# Designing a helical minibinder against an IclR-type helix-turn-helix protein

A phenylalanine on one of the target's helices stands out at this site, with both helices of the starting binder gathered around its ring. The target is an HTH iclR-type domain-containing protein from Pseudomonadota, possibly just one domain of it. The binder has 72 residues, forming two helices joined by a loop.

Target: MASATNESAATLAGPIRKTCELFRLLAGHEVLGLAPGEIAKGLDVAPSWVSQNLPALASTGFVEQVAHTKRWRLGVQFVRIAVTVGSNLNAAKRQLDDLSQRYSVPVGDAAGIDQRYRPHSHSAEALAERTPR

Starting binder: SDDAVEELFRLGLAMQRANRRLLRDLRRIIRRAEEDGEPPSADELRRQYRRMRRLSRMLRGFRRLLAEIFRD

Modelled complex:
Amino acid sequence: MASATNESAATLAGPIRKTCELFRLLAGHEVLGLAPGEIAKGLDVAPSWVSQNLPALASTGFVEQVAHTKRWRLGVQFVRIAVTVGSNLNAAKRQLDDLSQRYSVPVGDAAGIDQRYRPHSHSAEALAERTPR
Amino acid sequence: SDDAVEELFRLGLAMQRANRRLLRDLRRIIRRAEEDGEPPSADELRRQYRRMRRLSRMLRGFRRLLAEIFRD
Repeated sequence: MASATNESAATLAGPIRKTCELFRLLAGHEVLGLAPGEIAKGLDVAPSWVSQNLPALASTGFVEQVAHTKRWRLGVQFVRIAVTVGSNLNAAKRQLDDLSQRYSVPVGDAAGIDQRYRPHSHSAEALAERTPR
Repeated sequence: SDDAVEELFRLGLAMQRANRRLLRDLRRIIRRAEEDGEPPSADELRRQYRRMRRLSRMLRGFRRLLAEIFRD
């Protein structure tokens, strides 16, 4: 009857919901992680679910096995996303600035730092909100 | 908190998609300008700057969530 009392199984169905539940469970255990049995209990899944699915998720880098143990924790992919996107934004800014300058394209404040002002040369009804410059 | 980790994951996926789109479109713009002799329009560059700024805002939010979840 444990399955019957698990009314939340319908809300936990689907791989995305289970994955988010796993991340919430692992949060707070960033150093030592959780053992497979603790994970199975916390997610209300069979132990085989953990042994089959966590290695697959590990290939994504969002979870990782703690060295010399069977325990699992949140992986480096979260940090790597921030580093990768940050690096790409710096490169993209340089490329866009170079294109704008090389081809003499007037982009106004769109080229600058993150500001609310966005030039738009087409729309007269946007005068108060979008000023061409 | 519970919602912060879920938001971090969803935001991370959205950032990766936006990042891939930005890179793909920039490569296309550069190729057309250099190989096809078709320089980008002002509207095209403005669109790419908007995408870049949006992604930058997402990254700032993502970094705040990271700092909250993975405190030293």

All structures and binding effects here are computed, and none is measured. Each mutant is compared with the reference, the best design so far, and mutations always refer to the binder.

## D2G and F62Y

Problem: Is the D2G, F62Y mutant predicted to be the better binder?

Solution: Yes, predicted far better. In the second helix, binder Tyr62 keeps the old ring's contacts with target Phe78, Ile81 and Ala82, and its hydroxyl adds a hydrogen bond to the Phe78 backbone. In the first helix, Asp2 rests against target Arg24, which Gly2 only grazes. The pose shifts, loosening contacts with target Val105, Pro106 and Val107. The hydrogen bond is a plausible source of the gain, but neither mutation is tested alone. Both are carried forward.

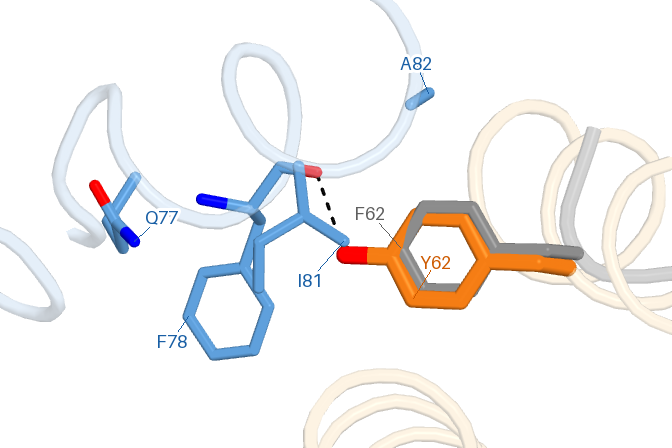
F62Y beside target Gln77, Phe78, Ile81 and Ala82, with the old side chain gray, the new one orange and target residues blue. The close-ups each come from a single predicted structure, whose polar contacts are dashed; some don't hold up in repeat predictions, and the text doesn't count them.

## R10F

Problem: Is predicted binding lost with R10F?

Solution: No, it is gained. Arg10, in the first helix, has no lasting contact with the target, whereas Phe10 lies against target Leu12 and Cys20. The ring probably covers a nonpolar patch that a charged side chain suits poorly. R10F joins the reference.

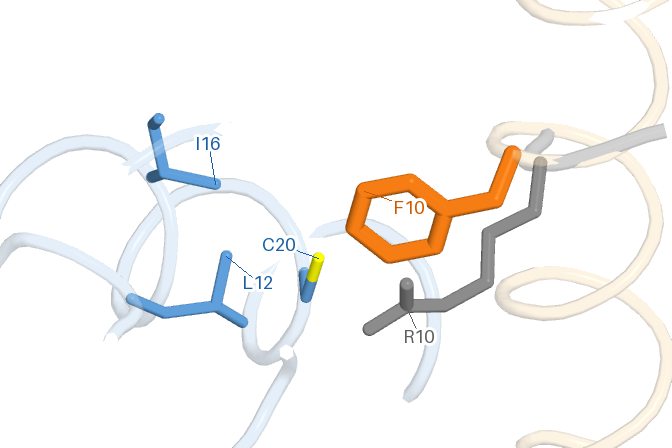
R10F with target Leu12, Ile16 and Cys20.

## L8H and L26K

Problem: Do L8H and L26K cost us anything in predicted binding?

Solution: Yes, binding is lost, and the reference stands. Both positions are in the first helix. His8 meets target Phe78 as leucine does. Lys26 keeps leucine's contacts with target Ala92 and Leu96 and adds a hydrogen bond to Gln95, while binder Ile30 loses target Leu99. Polar groups may be costly against these nonpolar surfaces, though either mutation could be responsible.

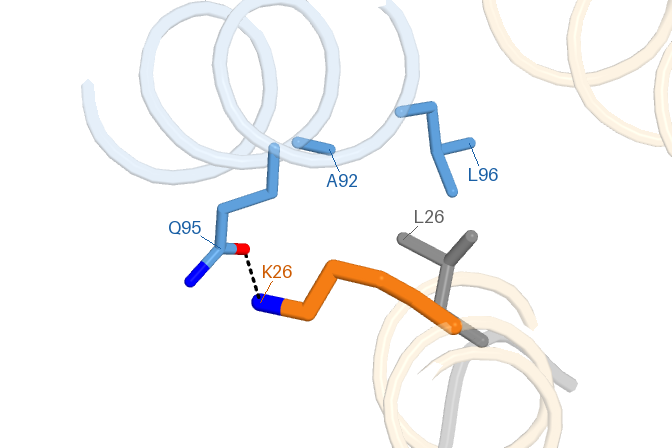
L26K with target Ala92, Gln95 and Leu96.

## D3L

Problem: Can the D3L mutant out-bind the reference in the model?

Solution: No, it ties and is set aside. Near the start of the first helix, aspartate and leucine alike only brush target Arg24, so the added hydrophobic bulk seems to have little to cover.

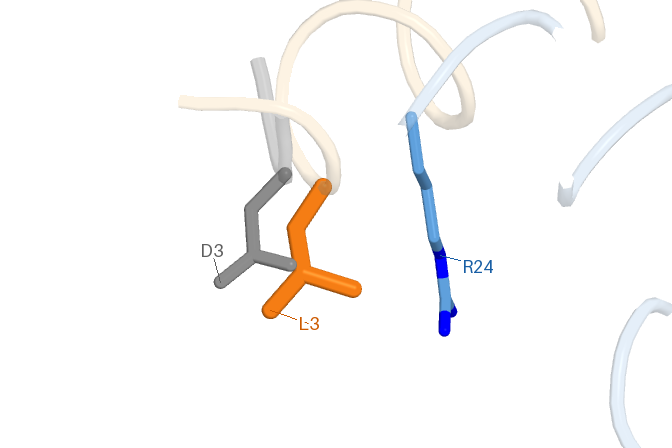
D3L with target Arg24.

## E6A and S41I

Problem: Is the predicted tag for the E6A, S41I mutant better, worse or tie?

Solution: Worse, by a wide margin, so neither mutation is kept. In the reference, Glu6 of the first helix touches target Cys20 and forms a salt bridge with Arg24, while Ser41 in the loop has no stable partner on the target. The mutant cannot be placed reliably, so its contacts are unknown. Alanine cannot make the salt bridge, but this pair does not reveal which mutation matters.

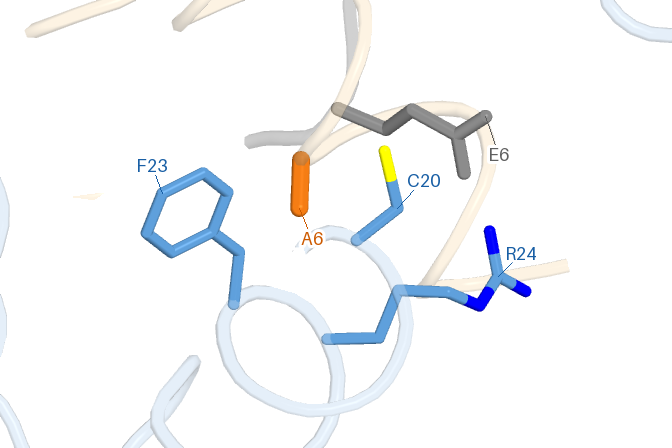
E6A, with the mutant laid onto the reference pose, beside target Cys20, Phe23 and Arg24.

## N19I

Problem: Is the N19I mutant predicted to be the better binder?

Solution: No, predicted comparable, and it is not kept. Midway along the first helix, Asn19 contacts target Val85 and Asn88, while Ile19 contacts Asn88 and Leu89. Binder Met52 meanwhile loses target Leu89 and Ala92, so the packing appears to be redistributed without net benefit.

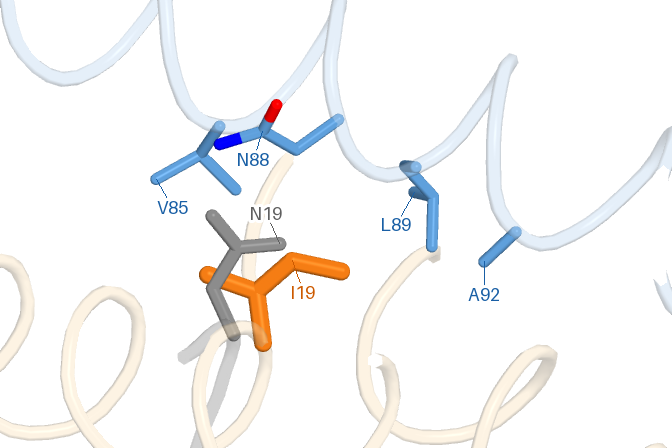
N19I with target Val85, Asn88, Leu89 and Ala92.

## N19R and S56T

Problem: Is predicted binding lost with N19R and S56T?

Solution: No, it is preserved, and the reference is unchanged. Arg19 retains asparagine's contacts, reaches target Thr84 and hydrogen-bonds to Asn88. In the second helix, Thr56 skims target Leu89 just as serine does. The new bond may do little more than replace bonds to water.

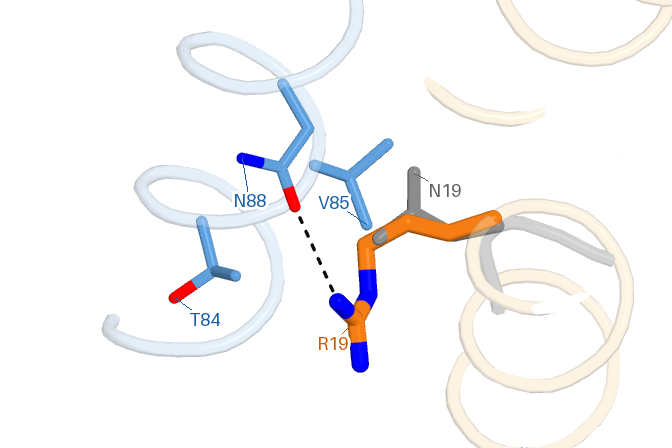
N19R with target Thr84, Val85 and Asn88.

## S41V

Problem: Does S41V cost us anything in predicted binding?

Solution: Yes, a great deal, and it is discarded. Ser41 makes no persistent target contact, yet the valine mutant has no dependable pose, so contacts do not explain the loss. Serine just before a helix often caps it by hydrogen-bonding to the backbone, which neither valine nor isoleucine can do with its side chain. A lost cap could account for both this result and the E6A, S41I result.

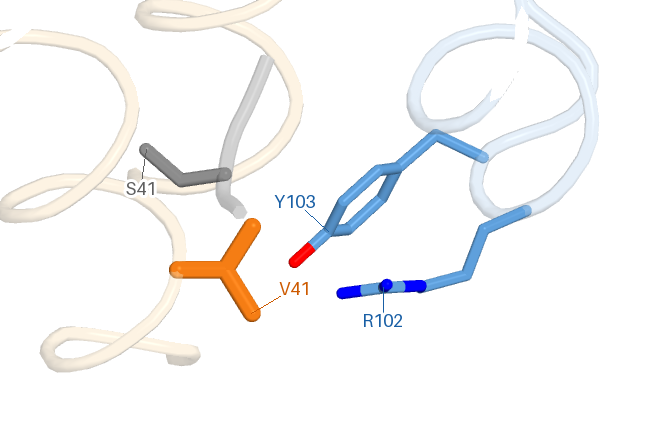
S41V with target Arg102 and Tyr103.

## I30V

Problem: Can the I30V mutant out-bind the reference in the model?

Solution: No, it ties, and Ile30 stays. Late in the first helix, both residues sit against target Gln95 and Leu99. The smaller branched side chain apparently fills this spot well enough.

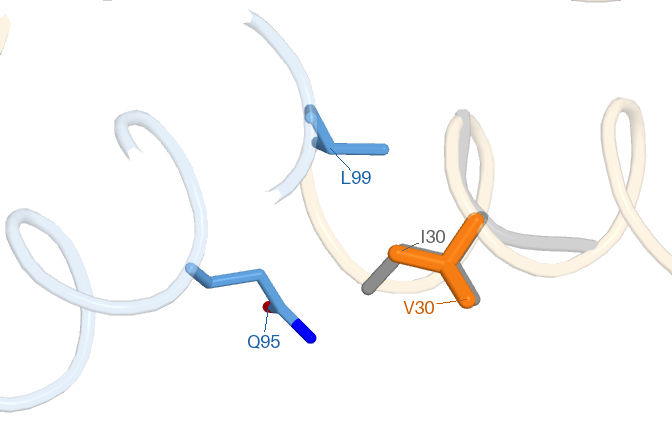
I30V with target Gln95 and Leu99.

## E6N and L22T

Problem: Is the predicted tag for the E6N, L22T mutant better, worse or tie?

Solution: Tie, so neither is adopted. Asn6 gives up the salt bridge with target Arg24 but stays on Cys20 and hydrogen-bonds to its backbone. Also in the first helix, Leu22 lightly touches target Leu89 and Ala92, and Thr22 only Ala92. The salt bridge therefore looks dispensable, at least in this combination.

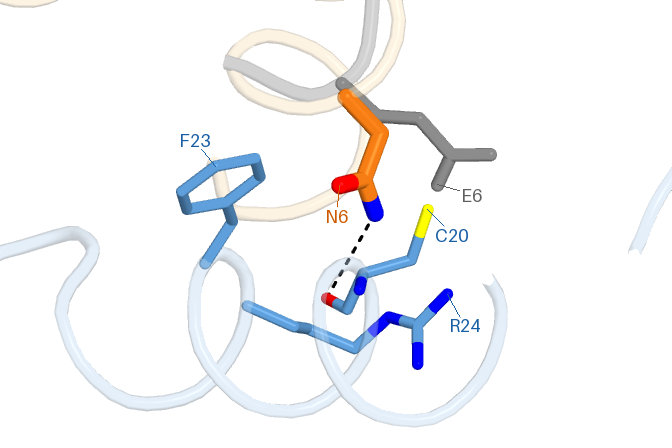
E6N with target Cys20, Phe23 and Arg24.

## V5F and L59W

Problem: Is the V5F, L59W mutant predicted to be the better binder?

Solution: No, predicted worse, and both are dropped. Val5, in the first helix, contacts target Phe23, Ala27 and Leu74; Phe5 exchanges Leu74 for Arg24 and Phe78. In the second helix, Trp59 keeps leucine's contacts with target Ala82 and Val85, adds Gly86 and Leu89, and hydrogen-bonds to the Ala82 backbone. However, binder Glu6 loses its salt bridge, Phe9 leaves target Phe78, and Phe10 leaves target Cys20. One or both larger rings may be displacing well-fitted neighbors.

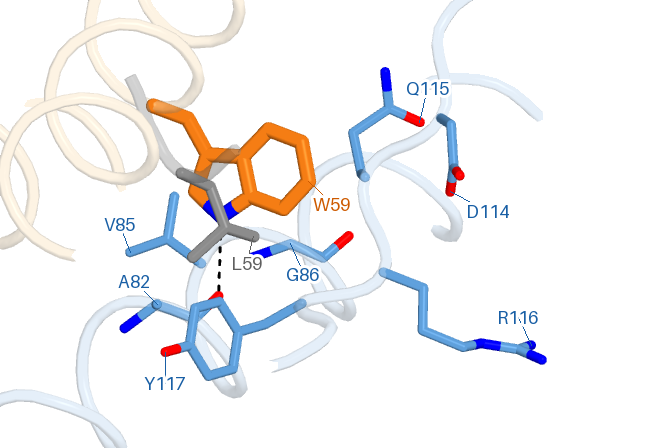
L59W with nearby target residues including Ala82, Val85 and Gly86.

## L26H

Problem: Is predicted binding lost with L26H?

Solution: No, it is preserved, and Leu26 remains. His26 keeps leucine's contacts with target Ala92 and Leu96 and hydrogen-bonds to Gln95, while binder Ala33 and Pro40 slip off target Tyr103. This position evidently accepts some polarity, which suggests that the L8H, L26K loss comes from His8, lysine's charge, or both.

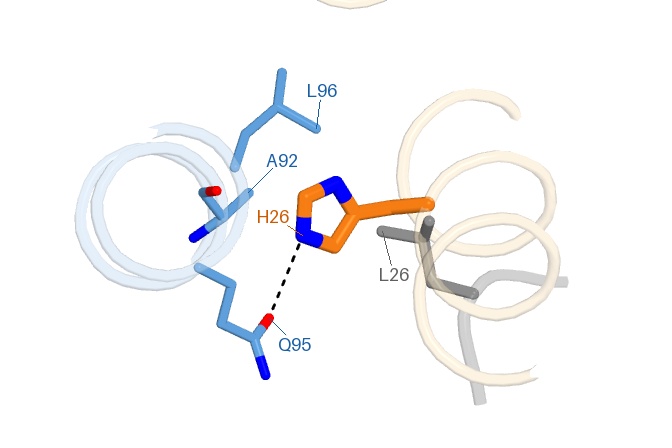
L26H with target Ala92, Gln95 and Leu96.

## P39G

Problem: Does P39G cost us anything in predicted binding?

Solution: No cost; binding holds, and the reference is retained. Pro39, in the loop, leans on target Tyr103, which glycine hardly reaches. Binder Glu34 also loses its salt bridge with target Arg102, while Pro40 picks up target Leu99. This edge of the interface seems adaptable.

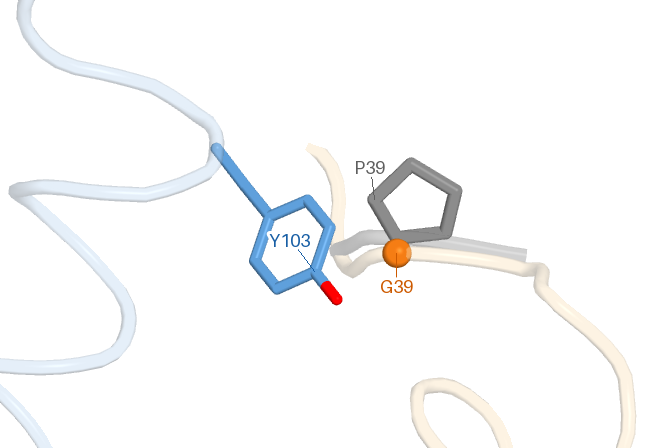
P39G with target Tyr103.

## L26M and I29L

Problem: Can the L26M, I29L mutant out-bind the reference in the model?

Solution: No, it ties and is not carried forward. Met26 stays on target Leu96 and trades Ala92 for Gln95. A turn further along the helix, Ile29 grazes target Leu99, while Leu29 has no regular contact. These conservative swaps probably bury a similar amount of surface.

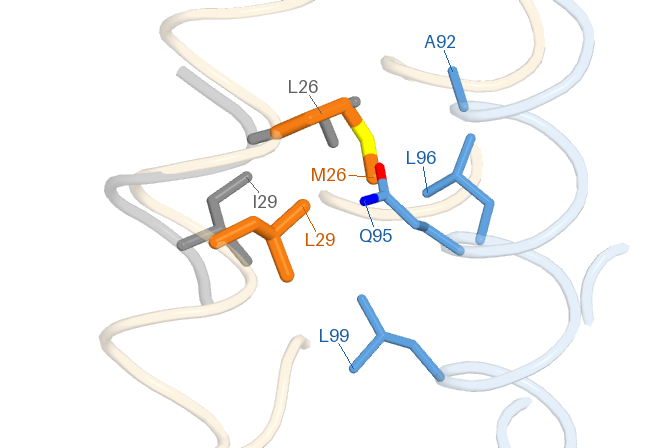
L26M and I29L with target Ala92, Gln95, Leu96 and Leu99.

## I29M

Problem: Is the predicted tag for the I29M mutant better, worse or tie?

Solution: Tie, so Ile29 stays. The longer methionine settles against target Leu99, which isoleucine only skims. Binder Ile30 and Leu45 already contact that leucine, perhaps leaving little to gain.

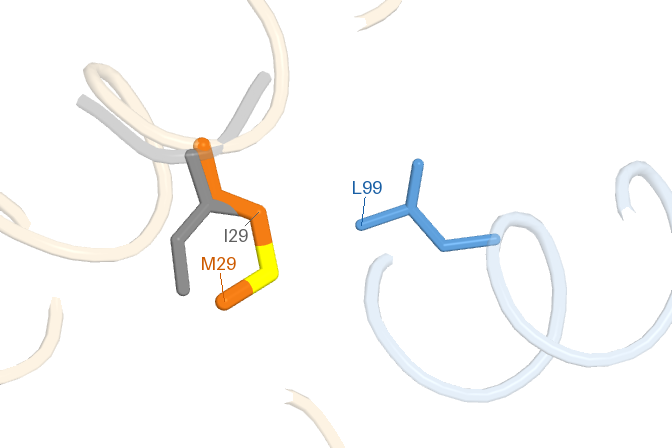
I29M with target Leu99.

## N19Q and P40A

Problem: Is the N19Q, P40A mutant predicted to be the better binder?

Solution: No, predicted comparable, and neither is kept. Gln19 preserves asparagine's contacts with target Val85 and Asn88 and adds a hydrogen bond to Asn88. In the loop, Ala40 loses proline's contact with target Tyr103. The effects may cancel, or both may be small, as the earlier ties at positions 19 and 39 suggest.

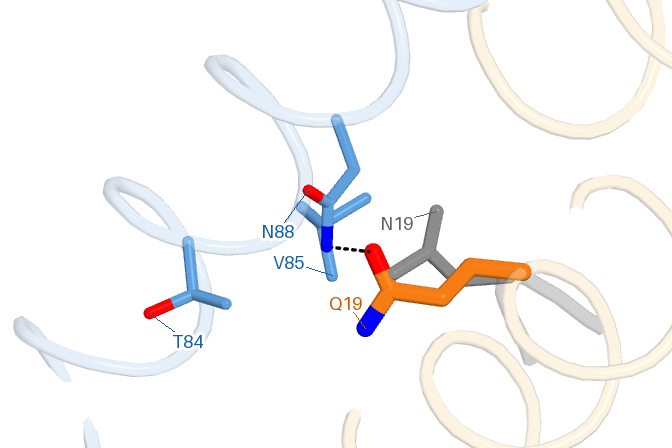
N19Q with target Thr84, Val85 and Asn88.

## L23M and R63M

Problem: Is predicted binding lost with L23M and R63M?

Solution: No, it is preserved, with no change of reference. In the first helix, Met23 meets target Asn88 as leucine does. In the second, Arg63 brushes target Ala82 and Gly86, and Met63 only Ala82. Neither methionine finds a new partner, which may explain the tie.

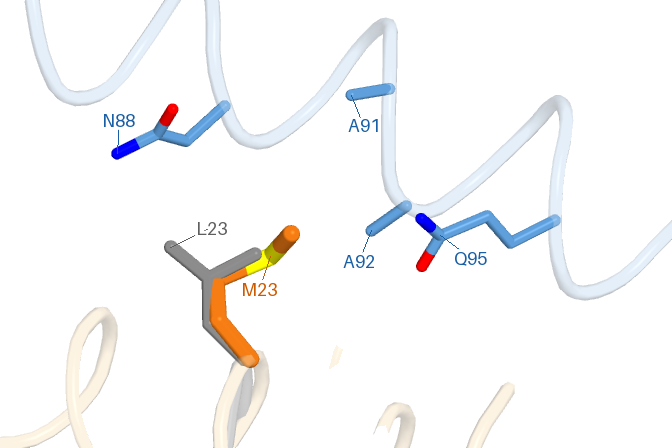
L23M with target Asn88, Ala91, Ala92 and Gln95.

## M52W

Problem: Does M52W cost us anything in predicted binding?

Solution: No cost; binding holds, but Met52 stays. In the second helix, methionine spans target Leu89, Ala92, Lys93 and Leu96. Tryptophan keeps Leu89 and Lys93 and hydrogen-bonds to the Leu89 backbone, but loses Ala92 and Leu96. The new bond plausibly just offsets the lost packing.

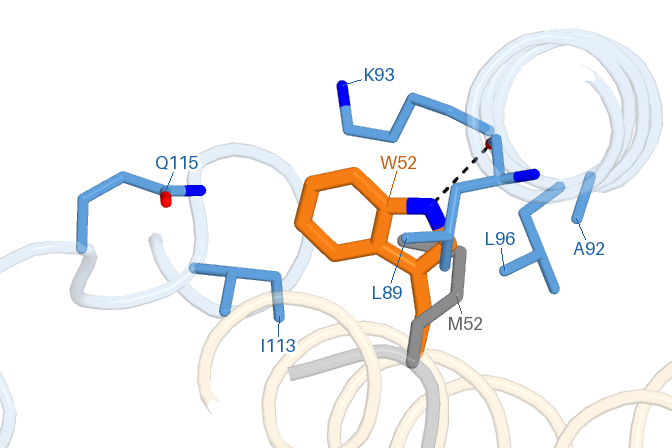
M52W with nearby target residues including Leu89, Ala92, Lys93 and Leu96.

## What the target wants from a binder

The best design carries D2G, R10F and F62Y. It is predicted to bind far better than the start, and its interface is modelled with confidence.

Final binder: SGDAVEELFFLGLAMQRANRRLLRDLRRIIRRAEEDGEPPSADELRRQYRRMRRLSRMLRGYRRLLAEIFRD

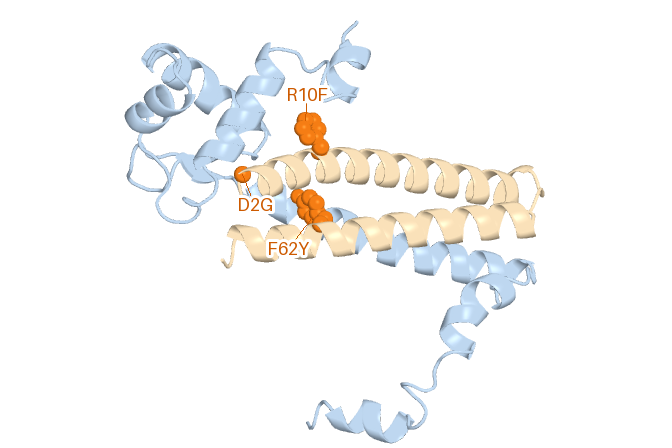
The whole final complex, with the target pale blue, the binder pale orange and the side chains that differ from the start as orange spheres.

The predictions favor a long hydrophobic face centered near target Phe78, which binder Leu8, Phe9, Tyr62, Leu66 and Phe70 surround. They favor tyrosine at position 62, hydrogen-bonded to the target backbone, though only as tested alongside Gly2. The clearest single gain is an aromatic ring at position 10, covering target Leu12 and Cys20.

Further along, binder Leu55, Leu59, Met52, Leu26, Ile30 and Leu45 follow the target's nonpolar stripe from Val85 to Leu99, and binder Tyr49 hydrogen-bonds to target Asp97. Of these, positions 26, 30 and 52 accept some substitutions without predicted gain, and Leu45, Tyr49 and Leu55 are untested. Positions 3, 19 and 29 and the loop prolines are also tolerant, and extra hydrogen bonds to target Asn88 or Gln95 bring no predicted improvement.

The predictions argue against enlarging positions 5 and 59 together and against pairing His8 with Lys26. Above all, they favor keeping Ser41 and avoiding a branched hydrophobic residue there, even though that serine has no steady contact with the target.